A nanobody against Defence against restriction A C-terminal domain-containing protein

A tyrosine on one of the target's strands offers this nanobody both a ring to lean on and a backbone to hydrogen-bond with. The target is the Defence against restriction A C-terminal domain-containing protein from Eubacteriales. All structures and binding outcomes here are computed predictions, and none was measured at the bench.

Target sequence: MEKNAGYVIRESVLFDNKRGFAIAEHGNPKVPAPFVTWQFAEENGRRDYYWGHYHADEASAQKDFKDRAADYKRMYKVQEVKPRTIAQQMKEAAKLAEADRGRAAPKKTTPDRGDR

Starting nanobody: AVQLQASGGGFVQPGGSLRLSCAASGFSVSTYVMGWFRQAPGKEREFVSAIPWNGGNTYYADSVKGRFTISRDNSKNTVYLQMNSLRAEDTATYYCAASRKDIPFFPEYYDYWGQGTQVTVSS

The predicted pose of the binder on its target:
Amino acid sequence: MEKNAGYVIRESVLFDNKRGFAIAEHGNPKVPAPFVTWQFAEENGRRDYYWGHYHADEASAQKDFKDRAADYKRMYKVQEVKPRTIAQQMKEAAKLAEADRGRAAPKKTTPDRGDR
Amino acid sequence: AVQLQASGGGFVQPGGSLRLSCAASGFSVSTYVMGWFRQAPGKEREFVSAIPWNGGNTYYADSVKGRFTISRDNSKNTVYLQMNSLRAEDTATYYCAASRKDIPFFPEYYDYWGQGTQVTVSS
């Protein structure tokens, strides 16, 4: 089960430009905002999450997640990529990791935030 | 080099007010999540407030909601914490911090920290 900063990713949408949105829930309900929506960029089988909208309740987070994904699709004219199985995802990640071994390590940078 | 300078602490009676300032250099406060944390002697550092880039949604710990206000002045590259209706329980060293990651509540995700400014609320 994928996590980011203690938030468990519950659902995500990936677009054909390697960007997407996720909705996540923190394992500890006592944190100030247990629900979050993130944009992400996917590169080399890995996702960087950013531009979080933090919510106290699930309903507002679900609405926000759907609205963000729909607005992005409309603005950038992208299409949703259908989910791959876990086996397909692991196979693709292994291939990408193999391809990366001969390249210089990328610098640590702030993720591309787009113009939104 | 990135630096954060927190100031504005002091001694105040219960019910009083203070405004903390956090002046940043080496980066723009408009492009980072800026946060305030506090630590009382013998306690763990705890989240107080955060303001994401562009002055979006602000976040507060339950213990300070309605009493504290975080704000940002991009022209001065400074973040403020207005603290009203202060209580003895607010006594702590207050730290400002900046995060390249958009994870506002947890100190381990903040990359840069100020030295802190002491706030003492006592009768």

Numbering runs sequentially along each chain, with no antibody scheme. The tyrosine is target Tyr54, and its neighbours at the site include Trp51 and Pro32, both in loops. Each round mutates the parent, meaning the best design so far.

Round 1. Y59R replaces a CDR2 tyrosine that rests against target Tyr54 and hydrogen-bonds to its backbone. Should it be adopted, the target is predicted to be held more weakly, so the parent stays. The variant cannot be placed reliably, but a flexible arginine probably substitutes poorly for a rigid ring and its hydroxyl.

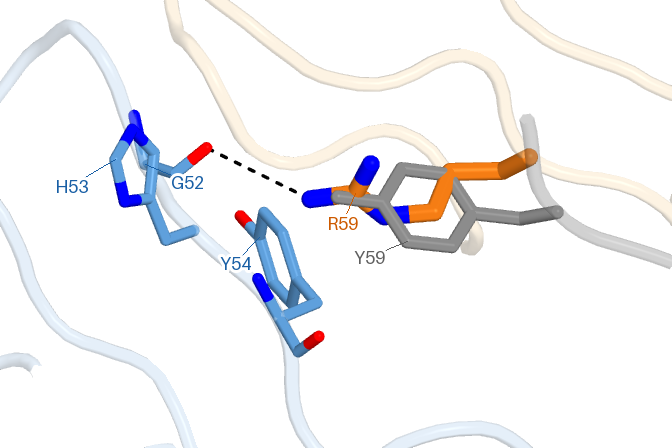
Y59R beside target Gly52, His53 and Tyr54, with the old side chain gray, the new one orange and target residues blue. Here and below, any dashes link polar atoms that lie close in one sampled model; the description keeps to bonds found in a majority of the models.

Round 2. I103W and P104V change CDR3 residues that touch target Ala5 and Tyr54, respectively. The variant's predicted grip is looser than before. No dependable pose emerges, and the added bulk or the loss of proline's rigidity could be responsible.

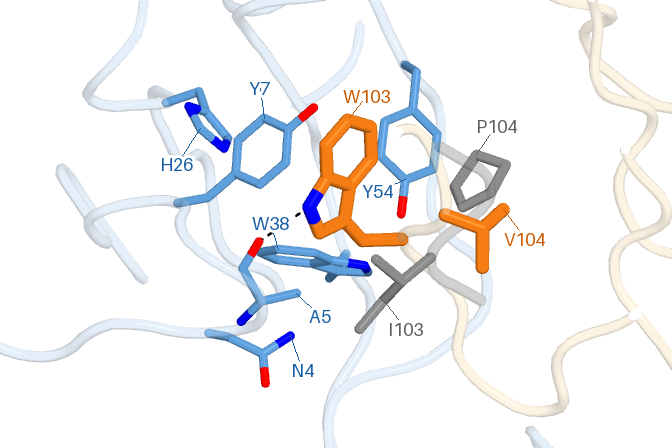
I103W and P104V near target Ala5, Trp38 and Tyr54.

Round 3. F105E puts an acid where a CDR3 phenylalanine lies against target Pro32, Ala33 and Tyr54. Once it is made, the binder is expected to grip more loosely than the parent. The new contacts are uncertain, though this largely nonpolar patch seems a poor home for a charge.

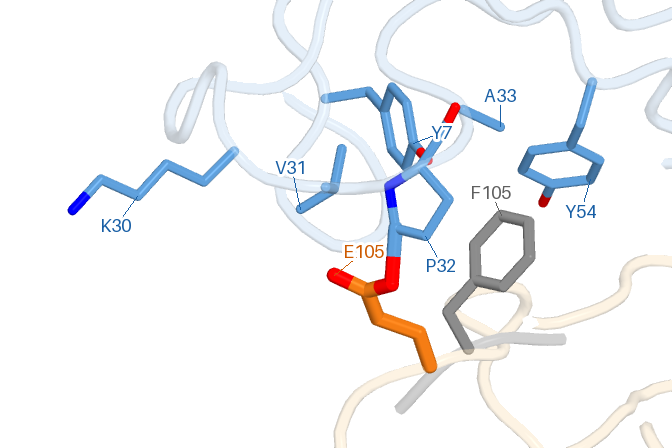
F105E near target Pro32, Ala33 and Tyr54.

Round 4. D102F removes a CDR3 aspartate that touches target Tyr50 and Trp51 and hydrogen-bonds to the backbone of Trp51 and Gly52, while its own backbone bonds to target Tyr54. Under this mutation, computed affinity goes down. The pose is unresolved, but phenylalanine's inability to make side-chain hydrogen bonds is a likely cause.

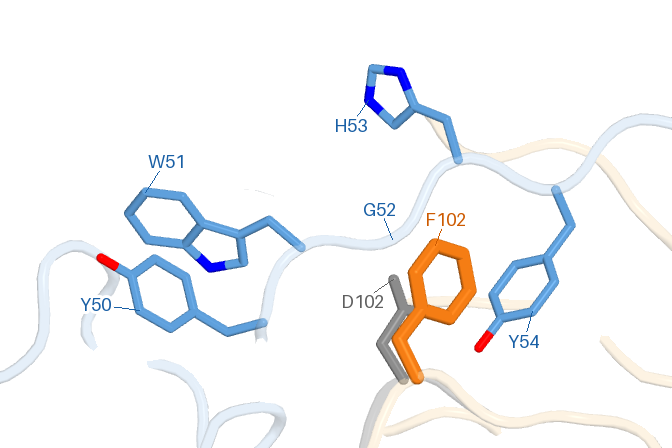
D102F beside target Tyr50, Trp51, Gly52 and Tyr54.

Round 5. N54Y enlarges a CDR2 asparagine that has no lasting contact with the target. When introduced, it greatly improves predicted binding, and the variant becomes the parent. Binder Tyr54 lies against target Trp51 and hydrogen-bonds to the backbone of Gly52, while binder Trp53 loses contact with target Arg113. The longer, aromatic side chain apparently reaches a surface that asparagine misses.

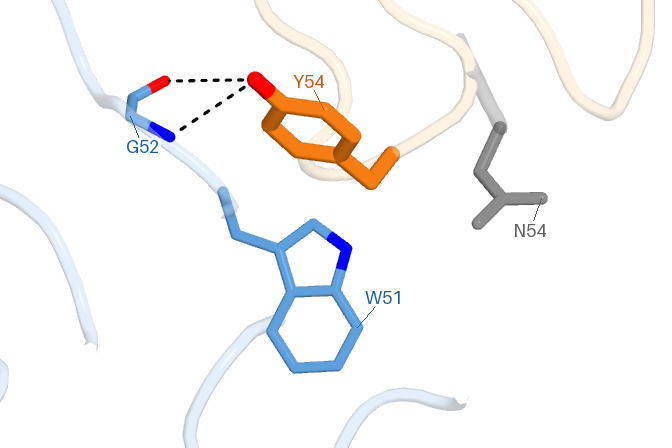
N54Y beside target Trp51 and Gly52, with the old binder laid onto the new pose.

Round 6. Y59F strips the hydroxyl from binder Tyr59, which contacts target Tyr54 and bonds to its backbone. In the prediction, this makes the nanobody bind far worse. There is no trustworthy pose, but because the ring is retained, the missing hydrogen bond is the natural suspect.

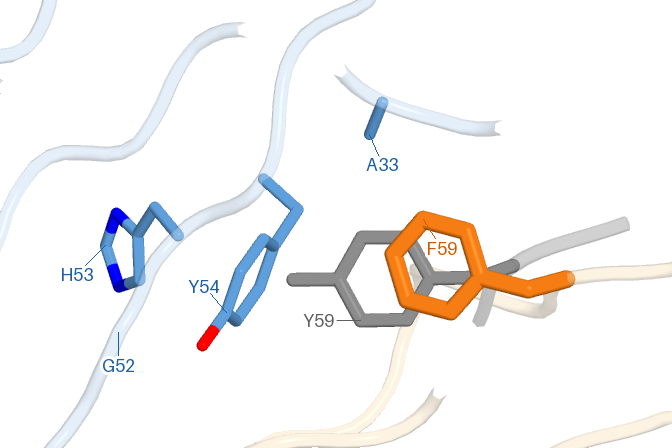
Y59F near target Ala33, His53 and Tyr54.

Round 7. Y32D alters a CDR1 tyrosine without steady contacts, and F106S removes a CDR3 ring that meets target Tyr7, His26 and Val31. Should both be adopted, the modelled hold is far weaker. The variant has no clear placement. Lost aromatic packing is plausible, but its effect cannot be separated from that of the new charge.

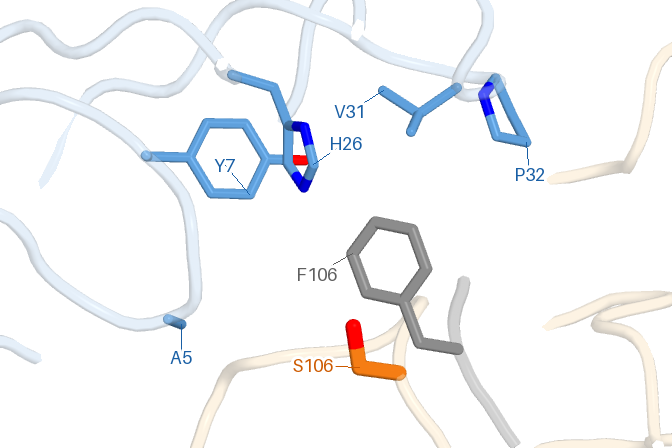
F106S near target Tyr7, His26 and Val31.

Round 8. Y32V changes the same CDR1 residue, while F105L replaces the ring against target Pro32, Ala33 and Tyr54. This variant's computed grip is far looser than before, and its pose is uncertain. Leucine may cover the patch less well, or binder Tyr32 may support the loops indirectly.

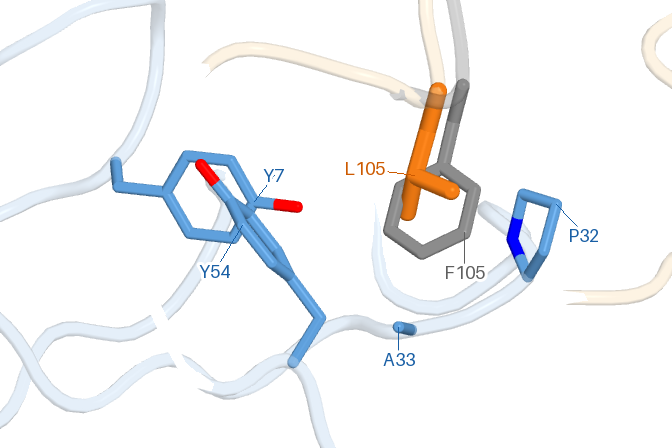
F105L among target Pro32, Ala33 and Tyr54.

Round 9. Y109R exchanges a CDR3 tyrosine that touches target Ala5. Once it is made, the binder is predicted to grip more loosely than the parent. Arginine still reaches Ala5, so the contacts alone do not explain the drop.

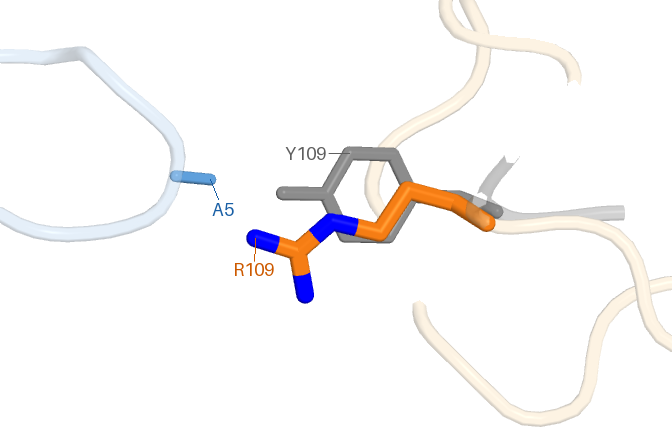
Y109R beside target Ala5.

Round 10. G55W in CDR2 and R100S in CDR3 change residues that make no consistent target contact. Under the pair, predicted affinity goes up, and both are carried forward. Binder Trp55 meets target His53, while Ser100 makes no steady contact. Binder Tyr54 now also rests on target Gly52, to which binder Asp102 loses its hydrogen bond. The added packing may help, but neither mutation can be credited alone.

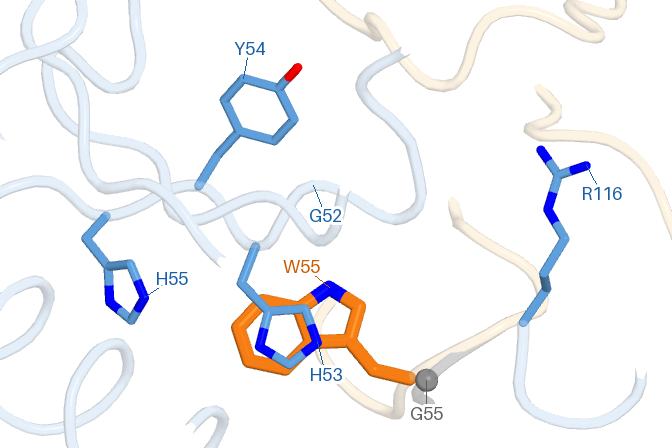
G55W near target Gly52, His53 and His55.

Round 11. W55D swaps the new tryptophan, which lies on target His53, for a small acid. When introduced, it has essentially no effect on predicted binding, and the parent stays. The pose shifts, Asp55 only grazes target Gly52 and His53, and binder Asp102 picks up target Tyr50. The large ring appears dispensable.

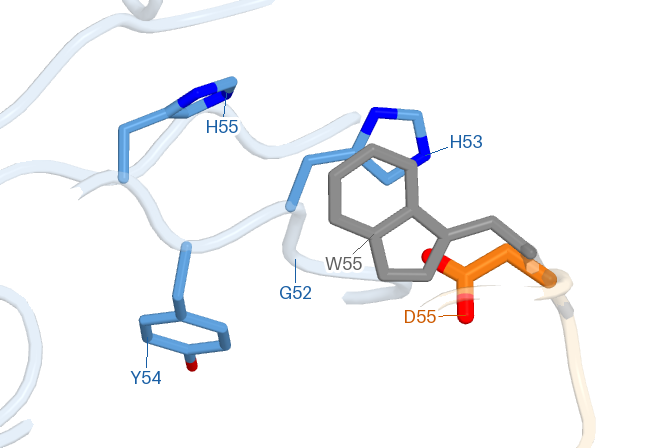
W55D beside target Gly52 and His53.

Round 12. W55D again removes the ring on target His53, now with I103K at the isoleucine touching target Ala5. Together they are predicted to make the nanobody bind far worse. Asp55 brushes target Gly52 and His53, and Lys103 still meets Ala5. Binder Asp102 even regains its bond to target Gly52, and binder Phe106 its contact with target Tyr7. Since W55D alone is about neutral, lysine is the likely culprit, perhaps by bringing charge to a nonpolar contact.

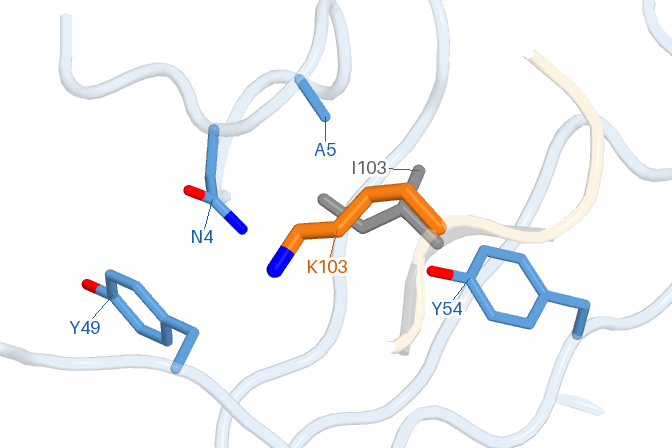
I103K near target Asn4, Ala5 and Tyr49.

Round 13. D102M replaces the aspartate bonded to the backbone of target Trp51, and I103Y enlarges the residue on target Ala5. Should they be adopted, the target is expected to be held far more weakly. Met102 touches target Tyr50 and Trp51 and keeps the main-chain bond to Tyr54, but loses the bond to Trp51. Tyr103 hydrogen-bonds to target Asn4 and touches Ala5 and Trp38, and binder Trp55 reaches target His55. These gains apparently cannot offset the lost carboxylate, the extra bulk, or both.

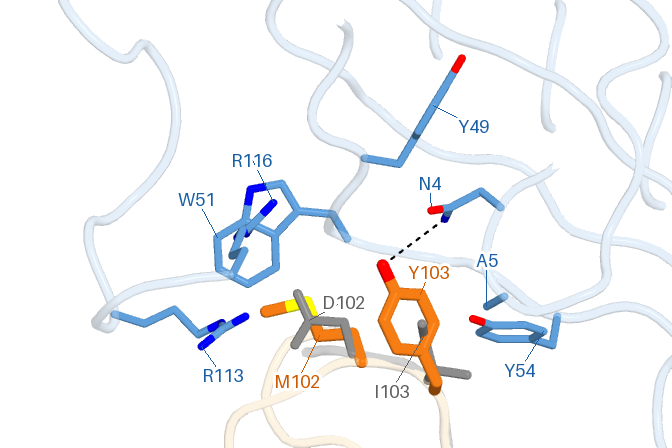
D102M and I103Y near target Asn4, Ala5, Trp51 and Tyr54.

Round 14. D102F returns on the current parent, whose aspartate touches target Trp51 and bonds to its backbone. The variant's modelled grip is far looser than before. Like methionine, phenylalanine lies against target Tyr50 and Trp51 and preserves the main-chain bond to Tyr54. This single change suggests that packing cannot replace aspartate's side-chain hydrogen bond.

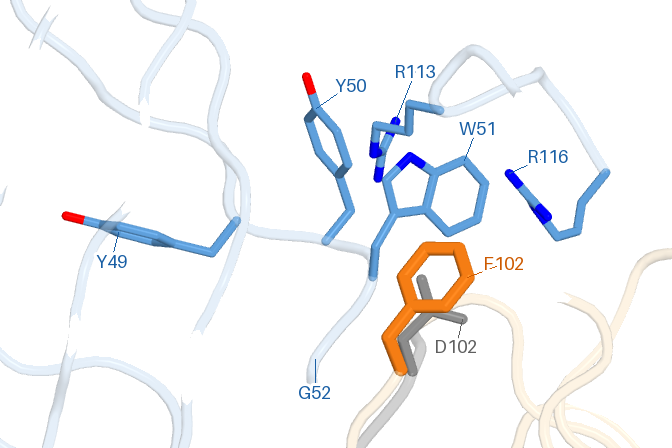
D102F near target Tyr50, Trp51 and Arg116.

Round 15. Y54Q replaces the binder tyrosine that spans target Trp51, Gly52 and His53 and bonds to the Gly52 backbone, while P104V replaces the proline on target Tyr54. Once both are made, the predicted grip is far looser than the parent's. No reliable pose is available, and the loss of either ring could account for it.

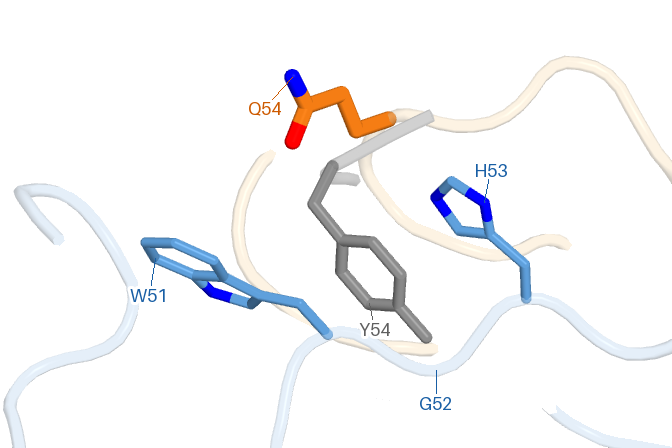
Y54Q beside target Trp51, Gly52 and His53.

Round 16. F105K puts a positive charge in place of the ring on target Pro32, Ala33 and Tyr54. Under it, computed affinity falls steeply. Lysine's placement is uncertain, but with glutamate also unfavorable, the patch probably needs nonpolar cover.

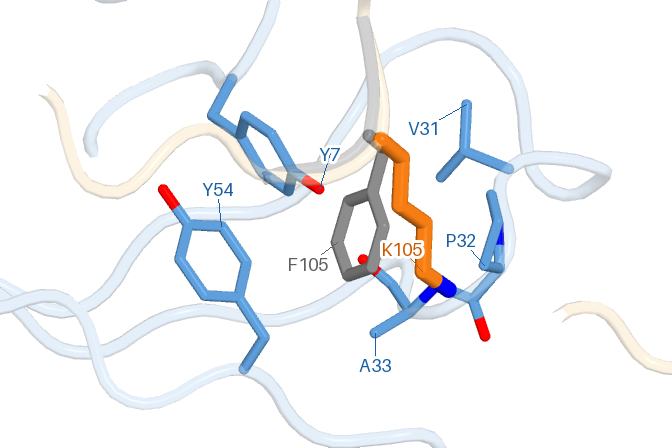
F105K near target Pro32, Ala33 and Tyr54, with the variant laid onto the earlier design's pose.

Round 17. Y54N restores asparagine where the binder's tyrosine meets target Trp51, Gly52 and His53, and P104G removes the proline against target Tyr54. When introduced together, they severely impair predicted binding. The pose is undetermined. Undoing round 5 probably contributes, and glycine may also slacken CDR3.

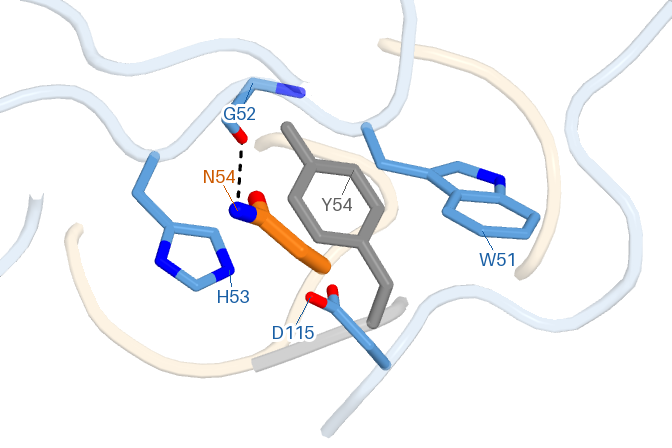
Y54N near target Trp51, Gly52 and His53.

Round 18. W53Y and W55M shrink the CDR2 tryptophans that rest on target Trp51 and His53, respectively. With both, the nanobody is predicted to bind about the same, so the parent stays. Each new side chain only skims its partner, suggesting that neither tryptophan contact contributes much.

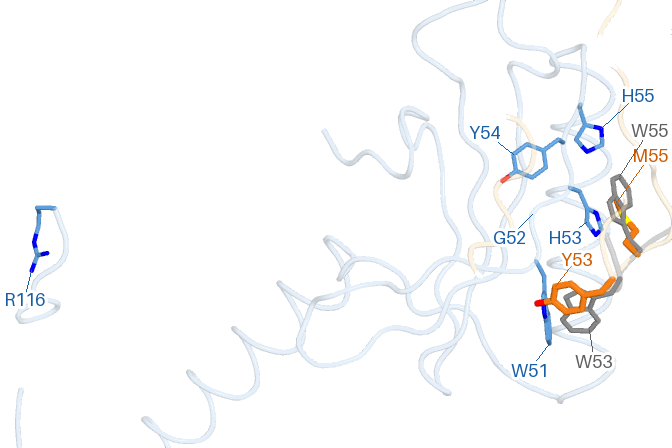
W53Y and W55M near target Trp51, His53 and His55.

The best design is the round 10 variant, carrying N54Y, G55W and R100S. It is predicted to bind far better than the starting nanobody, with moderate confidence in the modelled interface.

Final nanobody: AVQLQASGGGFVQPGGSLRLSCAASGFSVSTYVMGWFRQAPGKEREFVSAIPWYWGNTYYADSVKGRFTISRDNSKNTVYLQMNSLRAEDTATYYCAASSKDIPFFPEYYDYWGQGTQVTVSS

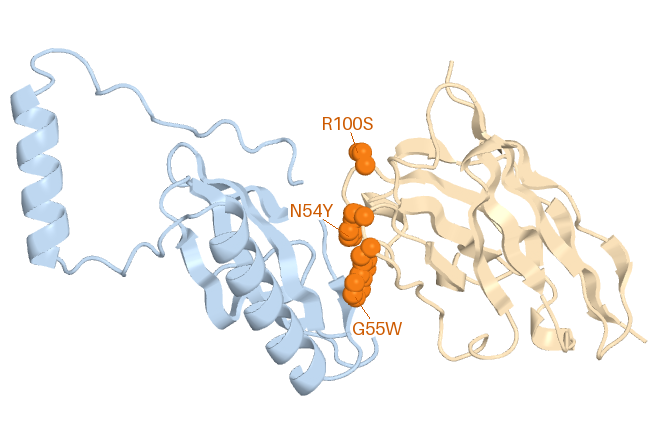
The whole final complex, with the target pale blue, the binder pale orange and side chains that differ from the start as orange spheres.

The predictions favor a binder that hydrogen-bonds to the target's backbone from Trp51 to Tyr54. On the binder, that means a tyrosine at 54, a tyrosine at 59 with its hydroxyl intact, and an aspartate at 102. Alongside these, they favor binder Phe105 over the nonpolar patch of target Pro32, Ala33 and Tyr54, and binder Ile103 and Tyr109 against target Ala5. Binder Pro104, Phe106 and Tyr32 seem worth keeping, although their evidence comes only from paired mutations, whereas binder positions 53 and 55 tolerate the smaller side chains tried. The changes to avoid are a charge of either sign at 105, a positive charge at 109 and probably at 103, and trading a hydrogen bond to the target's backbone for nonpolar contact.